The target is the 10 kDa anti-sigma factor of Enterobacteria phage T4.

Target sequence: MNKNIDTVREIITVASILIKFSREDIVENRANFIAFLNEIGVTHEGRKLNQNSFRKIVSELTQEDKKTLIDEFNEGFEGVYRYLEMYTNK

Starting minibinder: SPPKTLGELLREMLERKLSPKGVDKVPDENEALFERLMAQGSGPALARVVVPAEEVEVFERSLREVFEADRQ

Predicted structure:
Amino acid sequence: MNKNIDTVREIITVASILIKFSREDIVENRANFIAFLNEIGVTHEGRKLNQNSFRKIVSELTQEDKKTLIDEFNEGFEGVYRYLEMYTNK
Amino acid sequence: SPPKTLGELLREMLERKLSPKGVDKVPDENEALFERLMAQGSGPALARVVVPAEEVEVFERSLREVFEADRQ
């Protein structure tokens, strides 16, 4: 069973890889990115992601969890997390 | 090794619970392989791009280096 931080870690890892290989176009489109995540089997609590759950998981990440991820990803986390925040503000 | 999709390779790396440390390096010898494979899919269909059997091990090693480059 994944916690929100564990799911966000996977989401950011996939986004980082896509960005690194010049496929940020997928990350910049929420529907495409969620579909890509589902294609590779990223789930939260055993369920496929959708726009509502994606938004909720990202928006409920605590400041402590953000700090943990920043330490894991260094500067890569901030850029990718900003993309993800765009989706949660809508 | 049998051929694998990009999605299968990414899922295998995620199941190892590794995370990249912000390293942007792809080994120079494999950069063209990555560009070619990453260019073959549009949107979420990229996950279904097939890595031929003879390229799977090279791709797996290169992905692992992205995940492990900053491990001490």
């Amino acid at each position: 069973m994944n916690k929100n931080i564990d799911t966000v870690r996977e989401i950011i890892t996939v986004a980082s890889i896509l960005i690194k290989f010049s496929r940020e176009d997928i990350v910049e489109n929420r529907a495409n990115f969620i579909a890509f995540l589902n294609e590779i089997g990223v789930t939260h609590e055993g369920r496929k992601l959708n726009q509502n759950s994606f938004r909720k998981i990202v928006s409920e990440l605590t400041q402590e969890d953000k700090k943990t991820l920043i330490d894991e990803f260094n500067e890569g986390f901030e850029g990718v997390y900003r993309y993800l925040e765009m989706y949660t503000n809508k | 090794s049998p051929p694998k999709t990009l999605g299968e390779l990414l899922r295998e790396m995620l199941e190892r619970k590794l995370s990249p440390k912000g390293v942007d390096k792809v080994p120079d010898e494999n950069e063209a392989l990555f560009e070619r494979l990453m260019a073959q899919g549009s949107g979420p269909a990229l996950a279904r791009v097939v890595v031929p059997a003879e390229e799977v091990e090279v791709f797996e090693r290169s992905l692992r280096e992205v995940f492990e480059a900053d491990r001490q």

Every structure and binding outcome here is a prediction from a modeled interface, not a measurement.

The first mutant, S42K/F67H, ranks lower than the starting design, which remains the incumbent. In binder helix 4, Phe67 rests against the target's Thr13 and Ile17, whereas histidine finds no lasting contact. Loop position 42 only grazes target Arg23 as either serine or lysine. Lost hydrophobic packing is the likelier cause, although the pair does not isolate it.

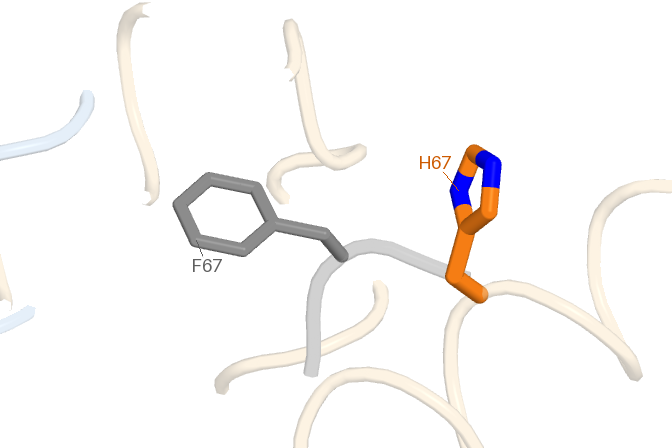
F67H, with the old binder laid onto the new pose, the old side chain gray and the new one orange; target residues, blue in close-ups, are too distant to appear here. The close-ups each come from a single predicted structure, whose polar contacts are dashed; a bond that most other predictions lack is treated as absent in the text.

R48K leaves the ranking essentially unchanged and is not kept. From binder helix 3, lysine forms a salt bridge with target Glu39 just as arginine does, suggesting that either positive side chain can serve this carboxylate.

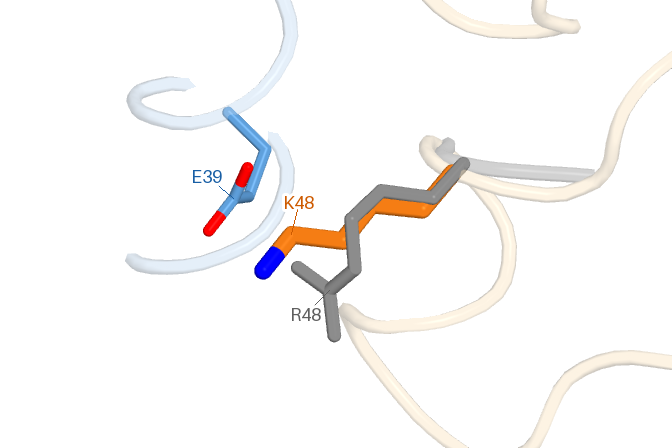
R48K beside target Glu39.

G7A/V66A is disfavored by the calculation. The added methyl group at position 7, in binder helix 1, meets target Ile40, but shortening Val66 in helix 4 gives up packing against target Lys20. Hydrogen bonds from binder Arg11 to the target's Ile40 backbone, and between the binder's Asp24 backbone and target Lys20, also disappear. These losses may outweigh the small gain.

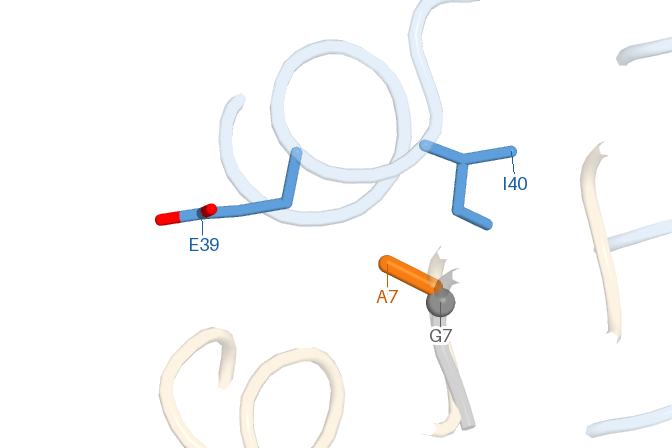
G7A with target Glu39 and Ile40.

Predicted binding is weaker with A47Y. The tyrosine in binder helix 3 retains alanine's contacts with target Phe36 and Glu39 and adds a hydrogen bond to the latter. Elsewhere, however, binder Arg11 loses its hydrogen bonds to the target backbone at Ile40 and Gly41. A bulky ring in this close approach may shift the binder at the expense of other contacts.

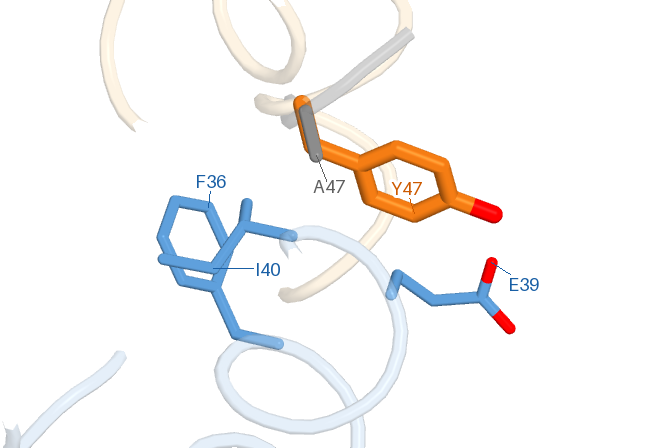
A47Y with target Phe36, Glu39 and Ile40.

L18H ranks level with the incumbent and is set aside. This binder loop position only brushes target Thr13 with either side chain, so its polarity probably matters little.

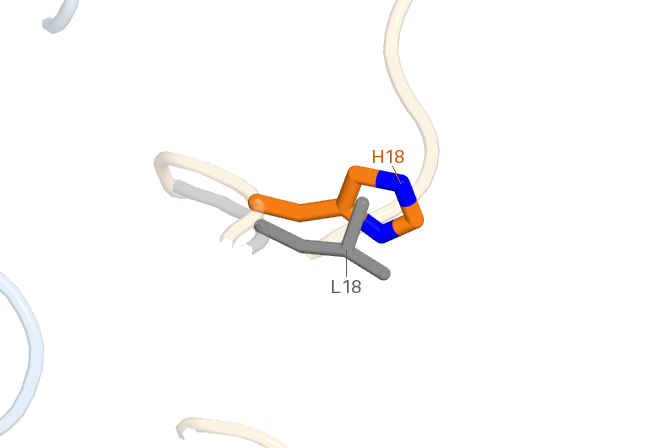
L18H, with no target residue near enough to draw.

The calculation is also indifferent to S19I/F34I. Binder loop residue 19 trades its contact with target Phe73 for glancing approaches to target Arg9 and Glu72. In helix 2, isoleucine at 34 still lies against target Phe21, which suggests that an aliphatic side chain can stand in for the ring. The starting design stays.

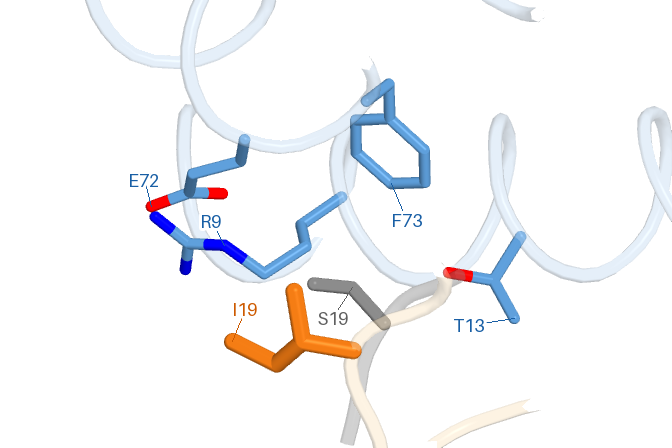
S19I with target Arg9, Thr13, Glu72 and Phe73.

S1M/L14Y ranks far worse. The binder's Ser1 has no persistent target contact, while its Leu14, in helix 1, nestles against Glu10, Thr13 and Val14 of a target helix. Tyrosine may be too large for that space, but the mutant cannot be placed reliably on the target, so crowding remains an inference.

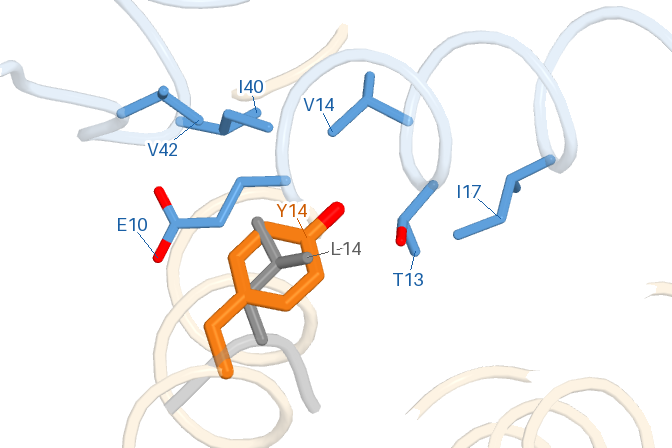
L14Y with target residues including Glu10, Thr13, Val14 and Ile17.

D24N makes no appreciable difference to the ranking and is dropped. In binder helix 2, Asp24 hydrogen-bonds to target Lys20 through its backbone, while asparagine hardly reaches that residue. New backbone hydrogen bonds from binder Lys21 and Gly22 to target Glu72 may compensate.

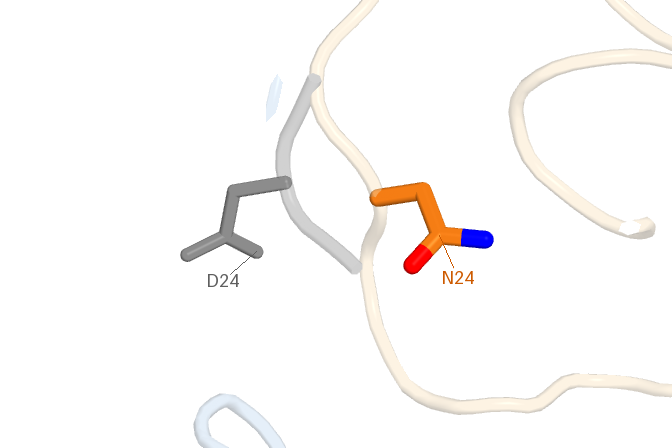
D24N, with the old binder laid onto the new pose and no target residue within drawing distance.

M38F/E68A outperforms the starting design in silico and becomes the incumbent. Met38, in binder helix 2, contacts target Phe21 and Arg23. Phenylalanine keeps both, preserves the backbone hydrogen bond to Arg23, and also reaches the target's Ile17 and Leu18. A broad, rigid ring plausibly covers this hydrophobic patch more fully than a flexible methionine. Position 68 in helix 4 has no stable target contact in either form, making M38F the likelier contributor, though it is not tested alone.

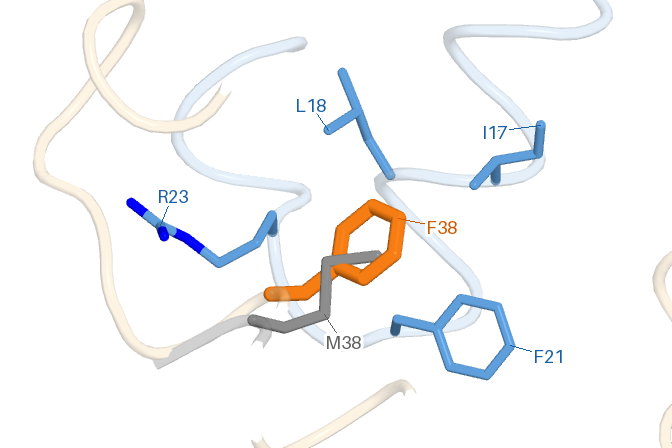
M38F with target Ile17, Leu18, Phe21 and Arg23.

Against this new incumbent, D24N/E31G ranks about the same and is not retained. Removing Glu31 from binder helix 2 breaks a salt bridge with target Lys20, while binder residue 24 switches its hydrogen bond from target Asn74 to that lysine. Either the exchange balances out or the bridge contributes little.

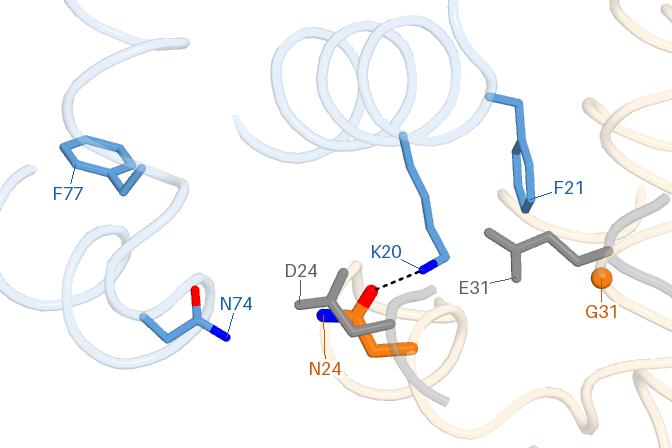
D24N/E31G with target Lys20, Phe21, Asn74 and Phe77.

E31Q/P44L is strongly disfavored by the calculation. In the incumbent, Glu31 pairs with target Lys20, and Pro44 in helix 3 sits against target Asn32 and Ala35. The mutant yields no trustworthy bound arrangement for comparison. Since the previous mutant tolerates losing the salt bridge, suspicion falls on leucine at 44, which might fit poorly or alter the helix.

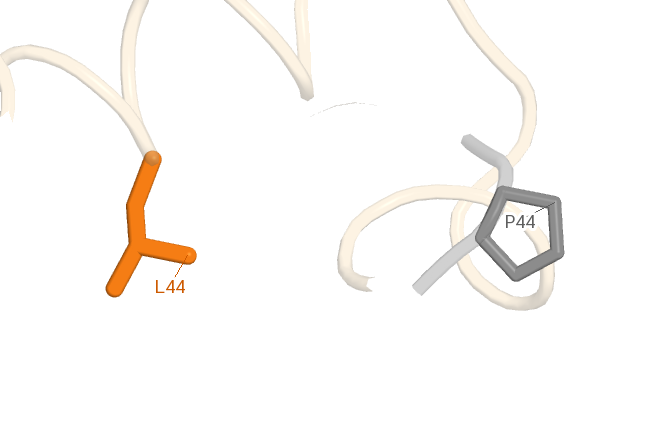
P44L, with the old binder superimposed on the new pose and no target residue close enough to show.

K21F/G41D underperforms in silico. Lys21, in binder helix 2, hydrogen-bonds to the target's Asp71 backbone and lies along its Glu72, Phe73 and Asn74. A phenyl ring cannot donate that bond and instead meets target Ser16, Phe73 and Gly76. Binder loop residue 41 keeps its backbone hydrogen bond to target Arg23. The lost polar contact may be responsible, though replacing a flexible glycine could also strain the loop.

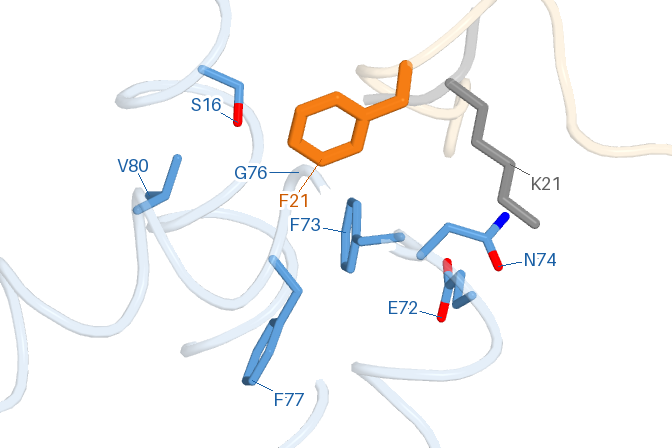
K21F with target residues including Ser16, Glu72, Phe73, Asn74 and Gly76.

R11H/F38Y ranks lower than the incumbent. Arg11, in binder helix 1, makes a salt bridge with target Glu10 and a hydrogen bond to the target's Gly41 backbone; the shorter, mostly neutral histidine simply leans on target Ile40. Binder Tyr38 still covers the hydrophobic patch and keeps its backbone bond to target Arg23, but no longer packs against that residue. Losing arginine's polar contacts, placing a hydroxyl near nonpolar surface, or both could account for the decline.

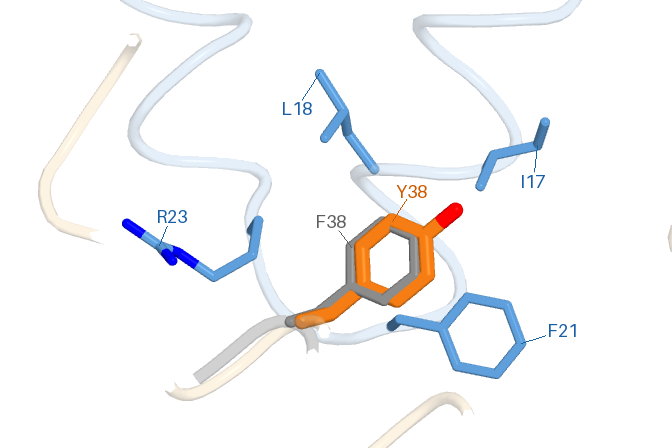
F38Y with target Ile17, Leu18, Phe21 and Arg23.

With D24N/A39K, predicted binding is about unchanged, and the incumbent stands. Binder residue 24 gives up its hydrogen bond to target Asn74, again without evident cost. Position 39 in helix 2 stays at the fringe of target Arg23, and its new charge finds no partner on the target.

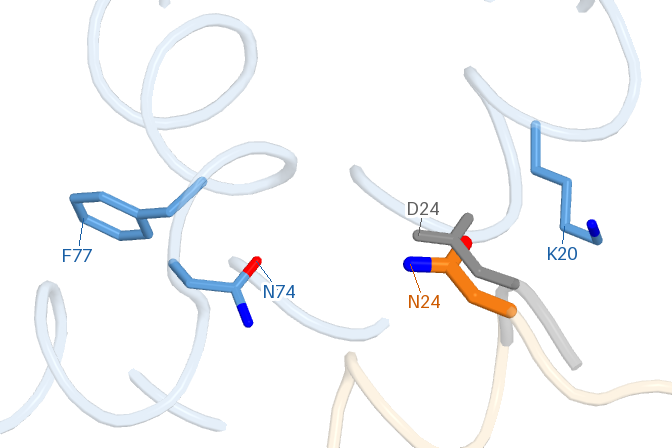
D24N with target Lys20, Asn74 and Phe77.

E31I/A39Q is neither favored nor disfavored and is not carried forward. Isoleucine at binder position 31 removes the salt bridge to target Lys20, while binder Gln39 gains a hydrogen bond to the target's Phe21 backbone. The bridge again appears dispensable or replaceable, as ion pairs exposed to water often are.

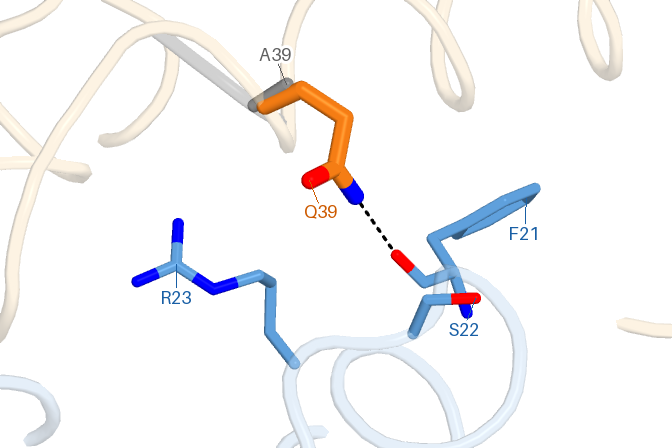
A39Q with target Phe21, Ser22 and Arg23.

V26W ranks slightly higher and joins M38F/E68A in the incumbent. Valine in binder helix 2 only skims target Lys20 and Phe21, whereas tryptophan presses against both and extends to target Ile17. The modest gain probably comes from covering more nonpolar surface, which can include the hydrocarbon stem of a lysine.

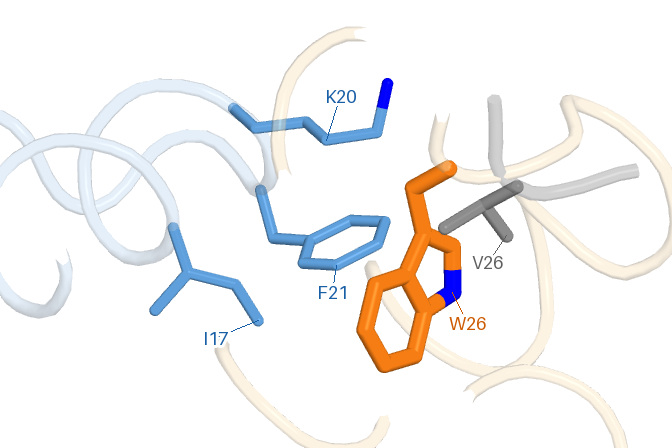
V26W with target Ile17, Lys20 and Phe21.

Predicted binding is stronger with P27L/R64D, and both mutations are kept. Pro27 in binder helix 2 makes no sustained target contact, but leucine engages the target's Ile17, Lys20 and Phe21, and neighboring binder Asp28 gains a salt bridge to that lysine. Replacing proline also restores a backbone amide hydrogen, which may regularize the helix. Position 64 in helix 4 stays out of steady contact, so P27L is the more plausible source of the gain, although the pair leaves this unproven.

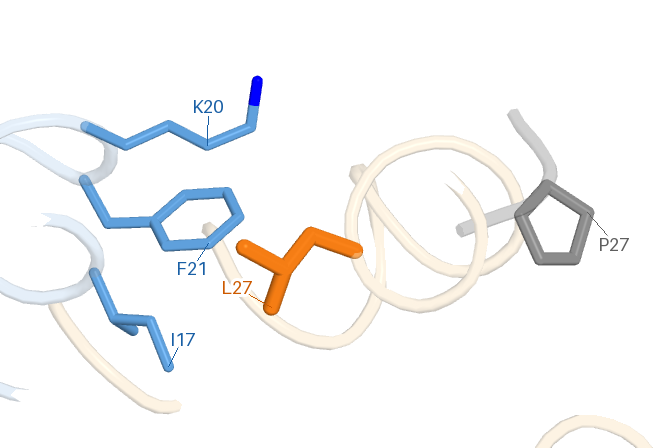
P27L with target Ile17, Lys20 and Phe21, the old binder laid onto the new pose.

S42Q/P44E ranks on a par with the incumbent and is not adopted. Binder loop residue 42 remains marginal to target Arg23. Glutamate at 44 keeps proline's contact with target Ala35 and exchanges target Asn32 for Phe36 and Glu39. Proline therefore seems not to be essential, and neither its loss nor added size alone explains the earlier result with E31Q/P44L.

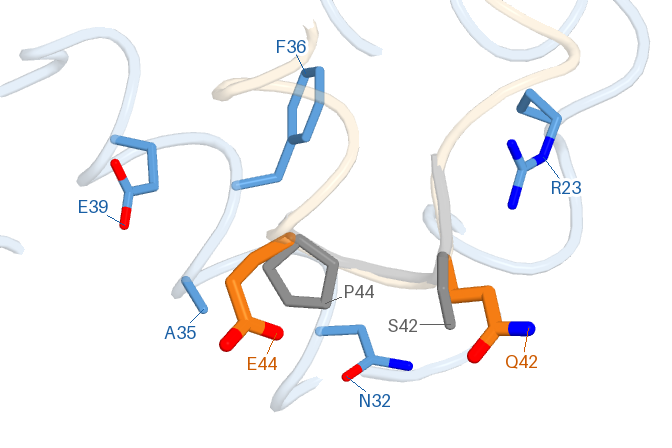
S42Q/P44E with target Arg23, Asn32, Ala35, Phe36 and Glu39.

The best design overall carries V26W/P27L/M38F/R64D/E68A. It ranks far better than the start, and its interface is predicted with confidence.

Final sequence: SPPKTLGELLREMLERKLSPKGVDKWLDENEALFERLFAQGSGPALARVVVPAEEVEVFERSLDEVFAADRQ

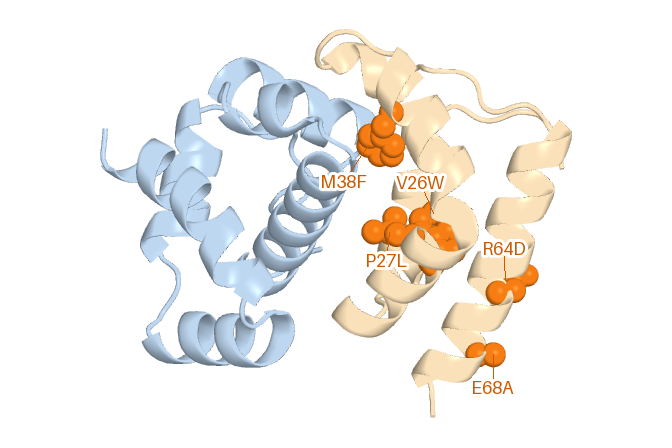
The final complex, with the target pale blue, the binder pale orange and side chains that differ from the start as orange spheres.

The predictions chiefly favor hydrophobic coverage of the target's Ile17, Leu18, Lys20 and Phe21 from binder helix 2, and every improved mutant adds packing there. The binder's Phe38 and Leu27 supply a ring and a branched aliphatic chain, supported by its Val23 and a nonpolar residue at 34. Tryptophan at 26 helps slightly when introduced but is not among the final design's main contacts. Binder Leu10, Leu46 and a small Ala47 gather around target Phe36, while binder Leu14 fits against target Glu10 and Thr13.

Around this core, the favored design places binder Arg11 against target Glu10 and the target's Ile40 and Gly41 backbone, arginine or lysine at 48 against target Glu39, and binder Asp28 against target Lys20. The binder's backbone at 38 and 41 holds target Arg23. The substitutions tried at binder positions 18, 24 and 39 bring no predicted benefit.

The calculation disfavors tyrosine at binder position 47 despite its extra hydrogen bond. Paired mutations also warn, with less certain attribution, against tyrosine at 14 or 38, leucine at 44, histidine at 11 or 67, and phenylalanine at 21. Added bulk is favored where it reaches more of the target's hydrophobic patch while preserving the surrounding polar anchors.